Design review of a minibinder against an Alteromonadales acetyltransferase

The target was a GNAT family N-acetyltransferase from Alteromonadales, possibly a single domain of the full protein.

Target sequence: MNDYLLKENILDSQAVIRLRSSVGWDSLSEPTLTKALANSIFFASIWHQGQAVAMGRIVGDGHQYFYLQDMIVDPAYQKLGLCQRITEHLVSQVKSIAEPGAFFGLMAAANVAGVYQKYGFVERPAHMPGMVMPIT

The starting design was an 85-residue minibinder: NLDGYRELEFKFEIPGADYKFLFALKQALAKLARKEGGNVLIFVQTEREEDKIKVNIKVLAPKSMSEEQVEKLKEEIKKIISEYQ

Here is the predicted structure of the unmutated complex.
């Protein structure tokens, strides 16, 4: 039925930690994550039986640069269209505030880049890669 | 665990505003949070209905803030909210 409820900007650090852990990711501390959520442009969560089972988060300056981060669906709830639902929602929000020419990016896992292409994302060419630096 | 904060909430409704309007509200509140030393955290939580948006401004104010500072913060938030109703 429709017992999966999408909520706007409603999520706590403990839920973020649980969701990240469910997909094998480490987390920063609860106080840091709370500040990160407060400083996000948008975030969305999908709730089932009182538990957040999916999330996505838009970070950036709110004007020129937007990034989709923490796109997570609890493995127990995958293949129910929740990733598409969150992505579609967040893309709509960014498009509503972003000027033409703004940058909207993400780092796709290898096997899901095609999922994002239907929303207008394009893979960068191999000679212009995305780059990451772990902070240690 | 947010034991170092007191939680404040401000609830109101607006006609079906777009995200640009809500983002402007968030930016105004973020400016206020920075004025308070950056230790105040503010969330603009929304629930969309057919003809309106329910807004909950959730504020985490450090317990180190005095009662006078908290009351001033509340008045500043209410003033900003009045511009968006």

The target's site combined a strand and loop (Glu8, Asn9, Ile10), a largely nonpolar patch (Thr34, Leu37, Ala38, Ile41, Phe43), a loop carrying Gly62 and His63, and a helix running past Gln93 and Ile97. The binder met it mainly with its first helix and second strand. None of these binders was made or assayed, so every structure and binding effect described is a prediction. Each round applied one swap to the incumbent, the best design up to that point.

The first round, T46V in the binder's second strand, gave a predicted gain. Thr46 had hydrogen bonded to the target's Glu8 through both backbone and side chain. Valine kept the backbone pairing and packed against Glu8, while the binder's Tyr19 gave up its own hydrogen bond to that glutamate. Valine has threonine's shape and favors strands, so it may have supported the pairing without needing a hydroxyl. T46V was carried forward.

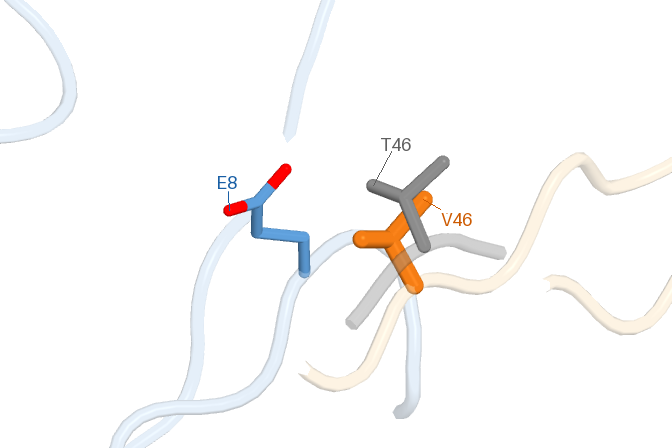
T46V beside the target's Glu8, with the old side chain gray, the new one orange and target residues blue. The close-ups each come from a single predicted structure, whose polar contacts are dashed; only those that persist from model to model count as bonds in the text.

L22R, in the first helix, brought a large predicted loss. Leu22 had only grazed the target's Glu8, whereas arginine formed a salt bridge with it. However, the binder's Tyr19 lost its contacts with the target's His89 and Ser92. The longer, charged side chain may have disturbed the seating of the helix by more than the salt bridge repaid.

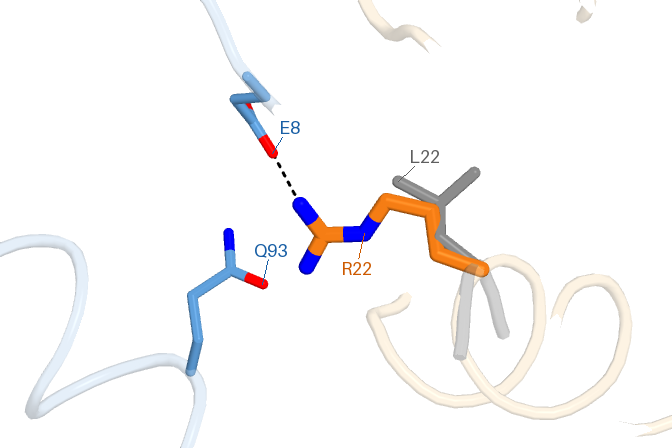
L22R with the target's Glu8 and Gln93.

With F43Y, computed binding went down. The binder's Phe43, in the second strand, lay against the target's Leu37, Ala38 and Phe43. Tyrosine kept that packing and added a hydrogen bond to the backbone of the target's Thr34. Stripping water from a hydroxyl in such oily surroundings plausibly cost more than the bond returned.

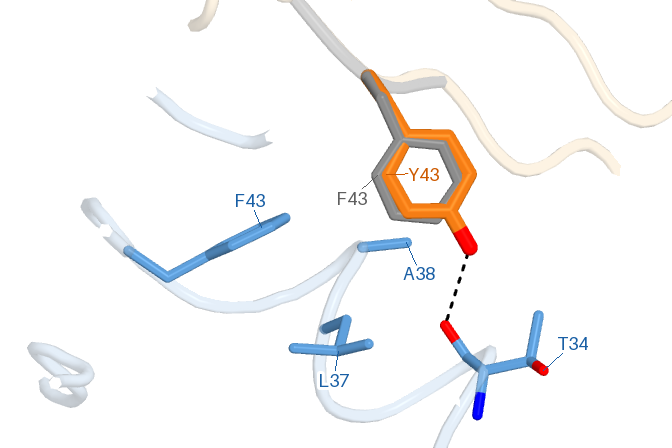
F43Y among the target's Thr34, Leu37, Ala38 and Phe43.

E47L left predicted binding unchanged. Glu47, in the same strand, had rested on the target's Ile10, and leucine did likewise while also reaching Lys7. The acid seemed dispensable, but the extra packing brought no evident benefit, and the incumbent kept its glutamate.

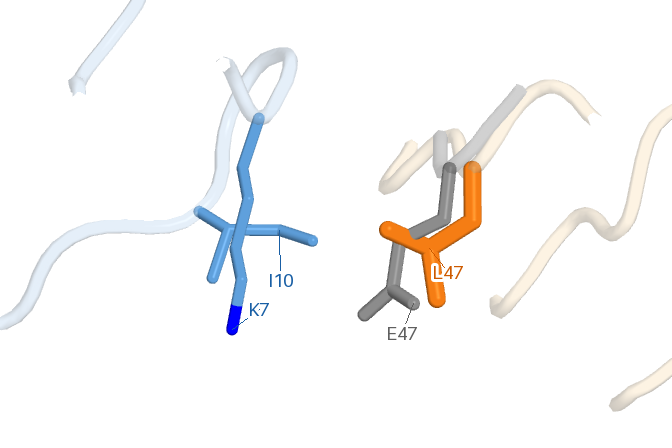
E47L beside the target's Lys7 and Ile10.

At the same position, E47W sharply reduced predicted binding. Tryptophan lay on the target's Lys7 but lost Ile10. Elsewhere the binder's Lys26 and Phe43 picked up contacts, while its Tyr19 lost those with the target's His89, Ser92 and Ser96. Such distant changes suggested that the bulky ring had shifted the binder on the site.

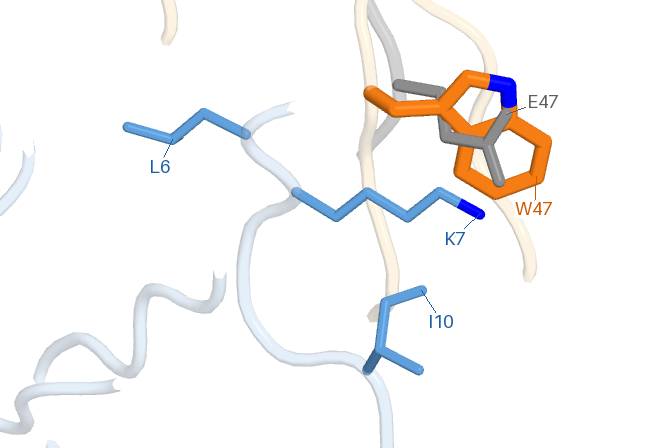
E47W with the target's Leu6, Lys7 and Ile10.

Computed binding fell steeply with Q45K. Gln45, in the second strand, had hydrogen bonded to the backbone of the target's Asn9 and packed against that loop at Ile10. The lysine variant could not be placed on the target with confidence, so there were no reliable new contacts to compare. A long, positive side chain may have been a poor match for this spot.

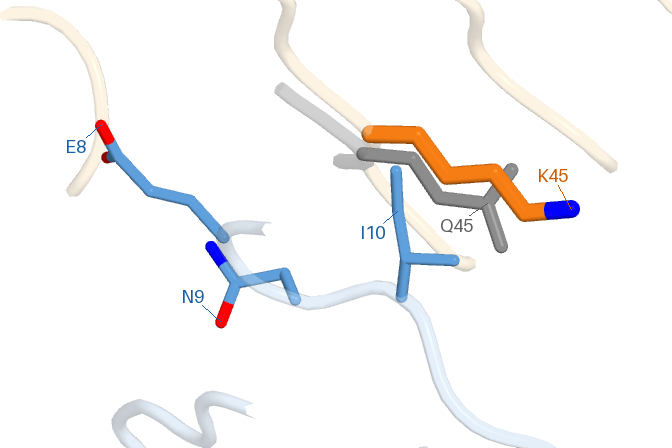
Q45K near the target's Glu8, Asn9 and Ile10.

F43N produced a large predicted loss. Asparagine still touched the target's Phe43 and found a hydrogen bond to the backbone of Asn9, but it let go of Leu37 and Ala38. The binder's Tyr19, Phe23 and Lys26 also shed contacts. A small polar group probably left much of the nonpolar patch uncovered.

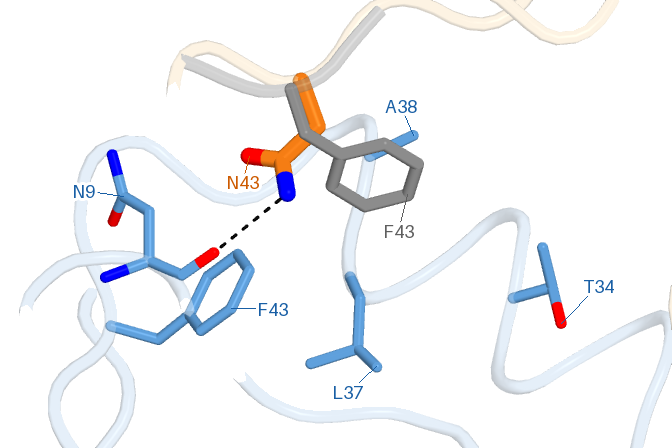
F43N with the target's Asn9, Thr34, Leu37, Ala38 and Phe43.

Predicted binding was also greatly reduced by R48I. Arg48, further along the second strand, had lain against the target's Glu8 and formed a salt bridge with it. Isoleucine hardly reached the glutamate, and the binder's Leu41 lost contact with the target's Thr34. The likely cause was the removal of both reach and positive charge opposite an acid.

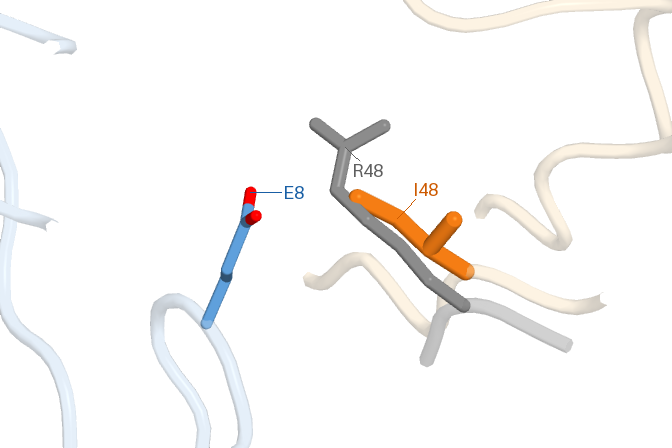
R48I opposite the target's Glu8.

Q27Y, in the first helix, lowered computed binding. Gln27 had hydrogen bonded to the target's His63, which tyrosine only brushed, and the binder's Tyr19 lost its hydrogen bond to the target's His89. A flexible amide could apparently meet His63 at an angle that a rigid ring could not.

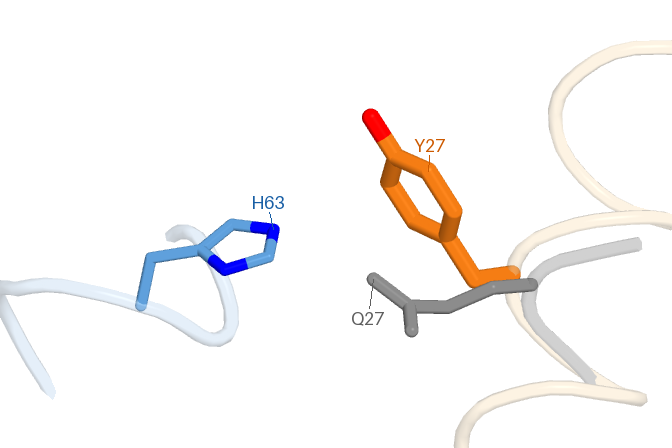
Q27Y beside the target's His63.

E47R came with a large predicted loss. Where Glu47 had rested on the target's Ile10, the arginine variant yielded no trustworthy arrangement of the complex, so contacts could not explain the result. Since leucine was tolerated and tryptophan was not, excess size was a possible common cause, perhaps compounded here by positive charge near the target's Lys7.

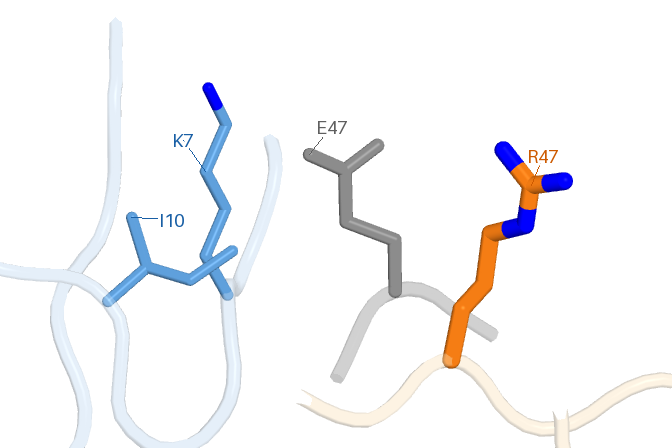
E47R near the target's Lys7 and Ile10.

Y19D, in the first helix, improved predicted binding. Tyr19 had spread across the target's His89, Ser92, Gln93 and Ser96, hydrogen bonding to His89. Aspartate touched only Gln93 among these, packing on it and forming a hydrogen bond. It also sat near the like charge of the target's Glu8, and the binder's Phe23 lost contact with the target's Phe42. The contacts did not readily explain the gain, though a short polar residue may have seated more easily against this polar helix face. Y19D joined T46V in the incumbent.

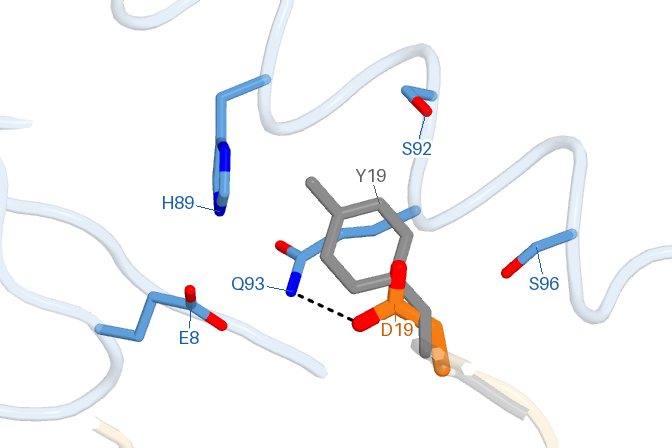
Y19D with the target's Glu8, His89, Ser92, Gln93 and Ser96.

E50P made no appreciable difference to computed binding. Neither glutamate nor proline at this binder loop position kept up contact with the target. The loop seemed to accept proline's rigidity without profiting from it, and the swap was not kept.

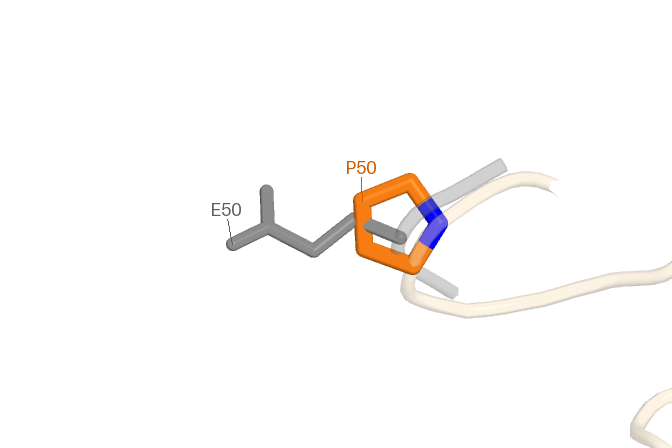
E50P, with no target residue close enough to be drawn.

For R48Y, the result was a large predicted loss. Tyrosine packed on the target's Glu8 and hydrogen bonded to it, but the salt bridge was gone. Contacts gained by the binder's Asn1 and Lys20 did not compensate. Together with the isoleucine result, this suggested that position 48 needed its positive charge, and that reaching the glutamate was not enough.

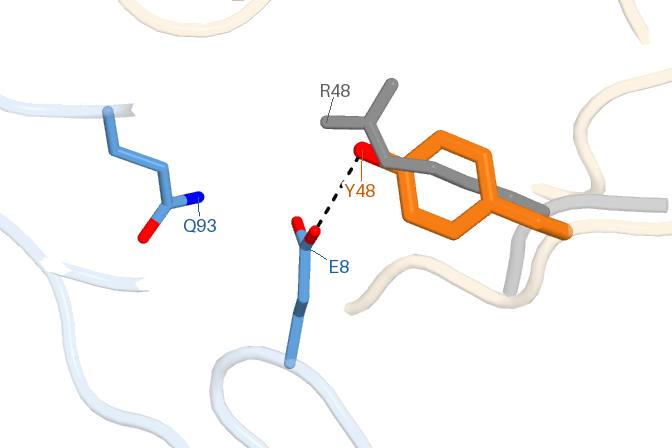
R48Y with the target's Glu8 and Gln93.

V46Y reduced predicted binding. Tyrosine still packed against the target's Glu8, but the backbone pairing that both threonine and valine had maintained disappeared. The binder's Lys20, Phe23 and Phe43 gained packing elsewhere, to no net advantage. The large ring probably pushed the paired strands apart, where a compact, branched side chain had let them meet.

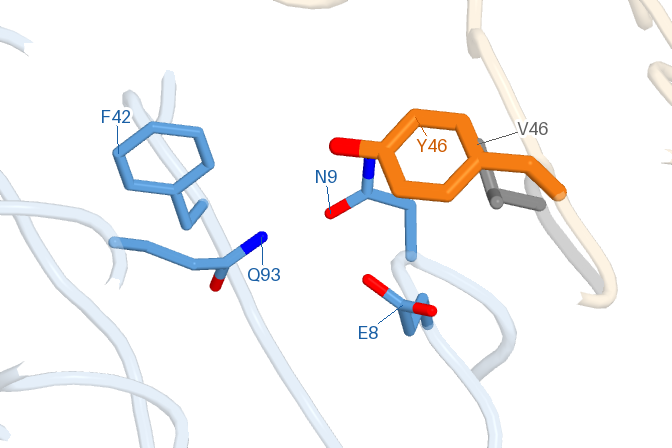
V46Y among the target's Glu8, Asn9, Phe42 and Gln93.

After S64T, predicted binding was essentially unchanged. This binder loop position had no lasting contact with the target as either serine or threonine. A backbone hydrogen bond from the binder's Asn1 to the target's Glu30 appeared without evident benefit, and the incumbent stood.

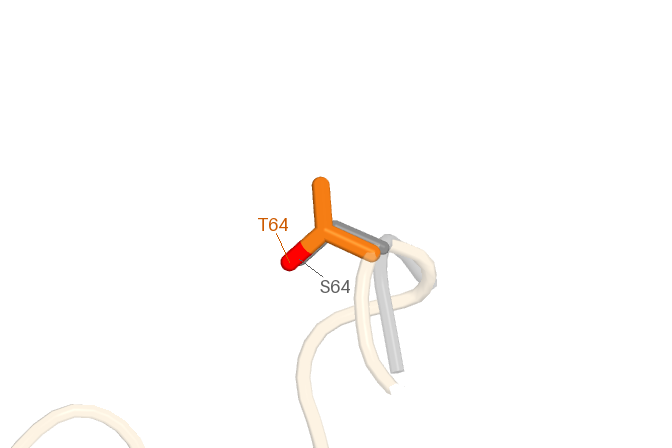
S64T, with no target residue near enough to be shown.

Computed binding held level with Q45E. Glutamate kept Gln45's packing on the target's Ile10 but lost the hydrogen bond to the backbone of Asn9, while the binder's Phe23 regained the target's Phe42. That hydrogen bond therefore looked dispensable, and the earlier loss with lysine more likely reflected its charge or length. Gln45 was retained.

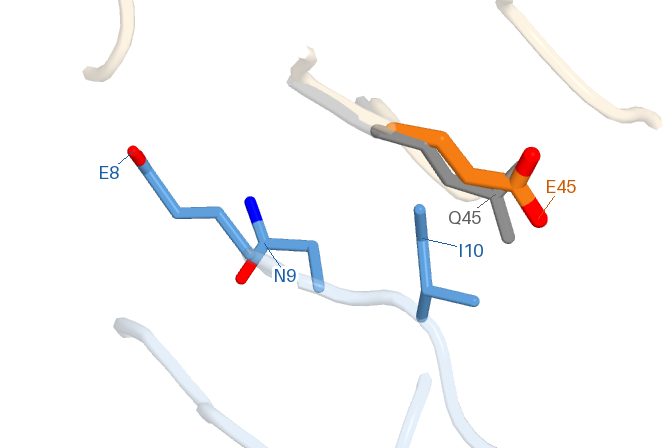
Q45E near the target's Glu8, Asn9 and Ile10.

F43M led to a predicted loss. Methionine covered the target's Leu37 and Ala38 but missed its Phe43, and the binder's Lys26 lost contacts with the target's Ser40 and Ile41. Nonpolar character alone seemed insufficient. Of the residues tried here, only phenylalanine spanned the patch without bringing a polar group into it.

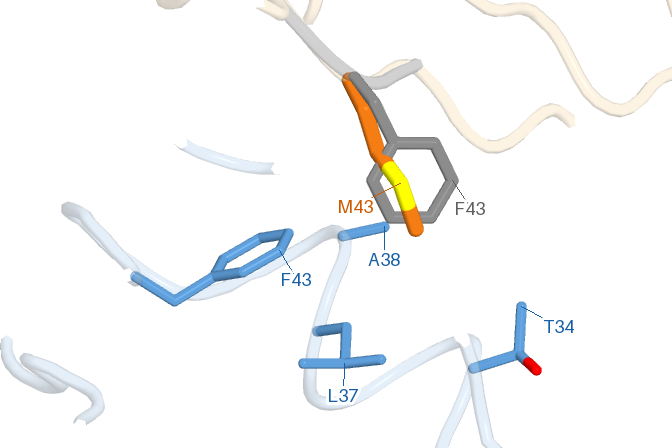
F43M among the target's Thr34, Leu37, Ala38 and Phe43.

E36F, in the first helix, left predicted binding about where it was. Neither side chain settled against the target, although the binder's Lys26 lost its packing on the target's Ile41. The new ring apparently had nothing on the target to cover, and the swap was not adopted.

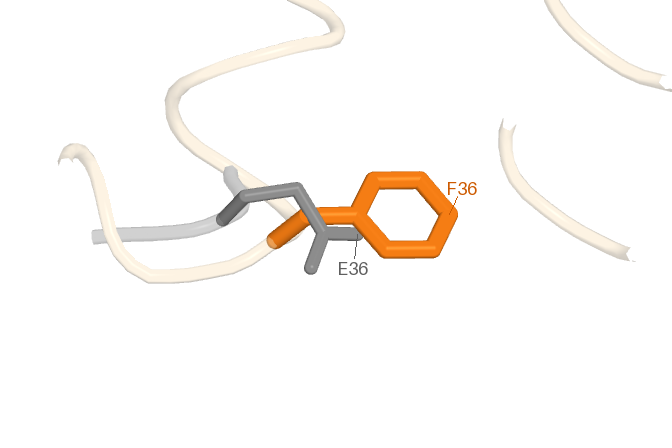
E36F, with no target residue within drawing range.

The best design overall carried T46V and Y19D. Its predicted binding was greatly improved over the start, and its interface was modelled with confidence.

Final sequence: NLDGYRELEFKFEIPGADDKFLFALKQALAKLARKEGGNVLIFVQVEREEDKIKVNIKVLAPKSMSEEQVEKLKEEIKKIISEYQ

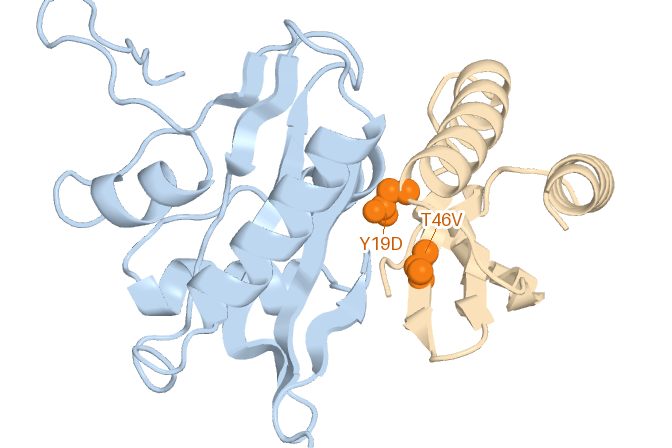
The whole final complex, with the target pale blue, the binder pale orange and the side chains that differ from the start as orange spheres.

The predictions favored a binder whose second strand paired with the target at Glu8 and Asn9. On that strand, they called for a compact, branched valine at 46, a positive arginine at 48 to meet the target's Glu8, and phenylalanine at 43 over the target's Leu37, Ala38 and Phe43. Medium-sized residues suited the positions beside the target's Ile10: glutamine or glutamate at 45, and glutamate or leucine at 47.

On the binder's helix, the predictions favored a short aspartate at 19 facing the target's Gln93 and a flexible glutamine at 27 for its His63. The binder's Phe23 and Leu41 supplied further packing, and its Lys26 bonded to the target's backbone, but these were never varied. Swaps at 36, 50 and 64, away from the target, offered no predicted benefit. The changes to avoid were large rings at 27, 46 and 47, long positive side chains at 22, 45 and 47, polar or nonaromatic replacements at 43, and loss of the charge at 48.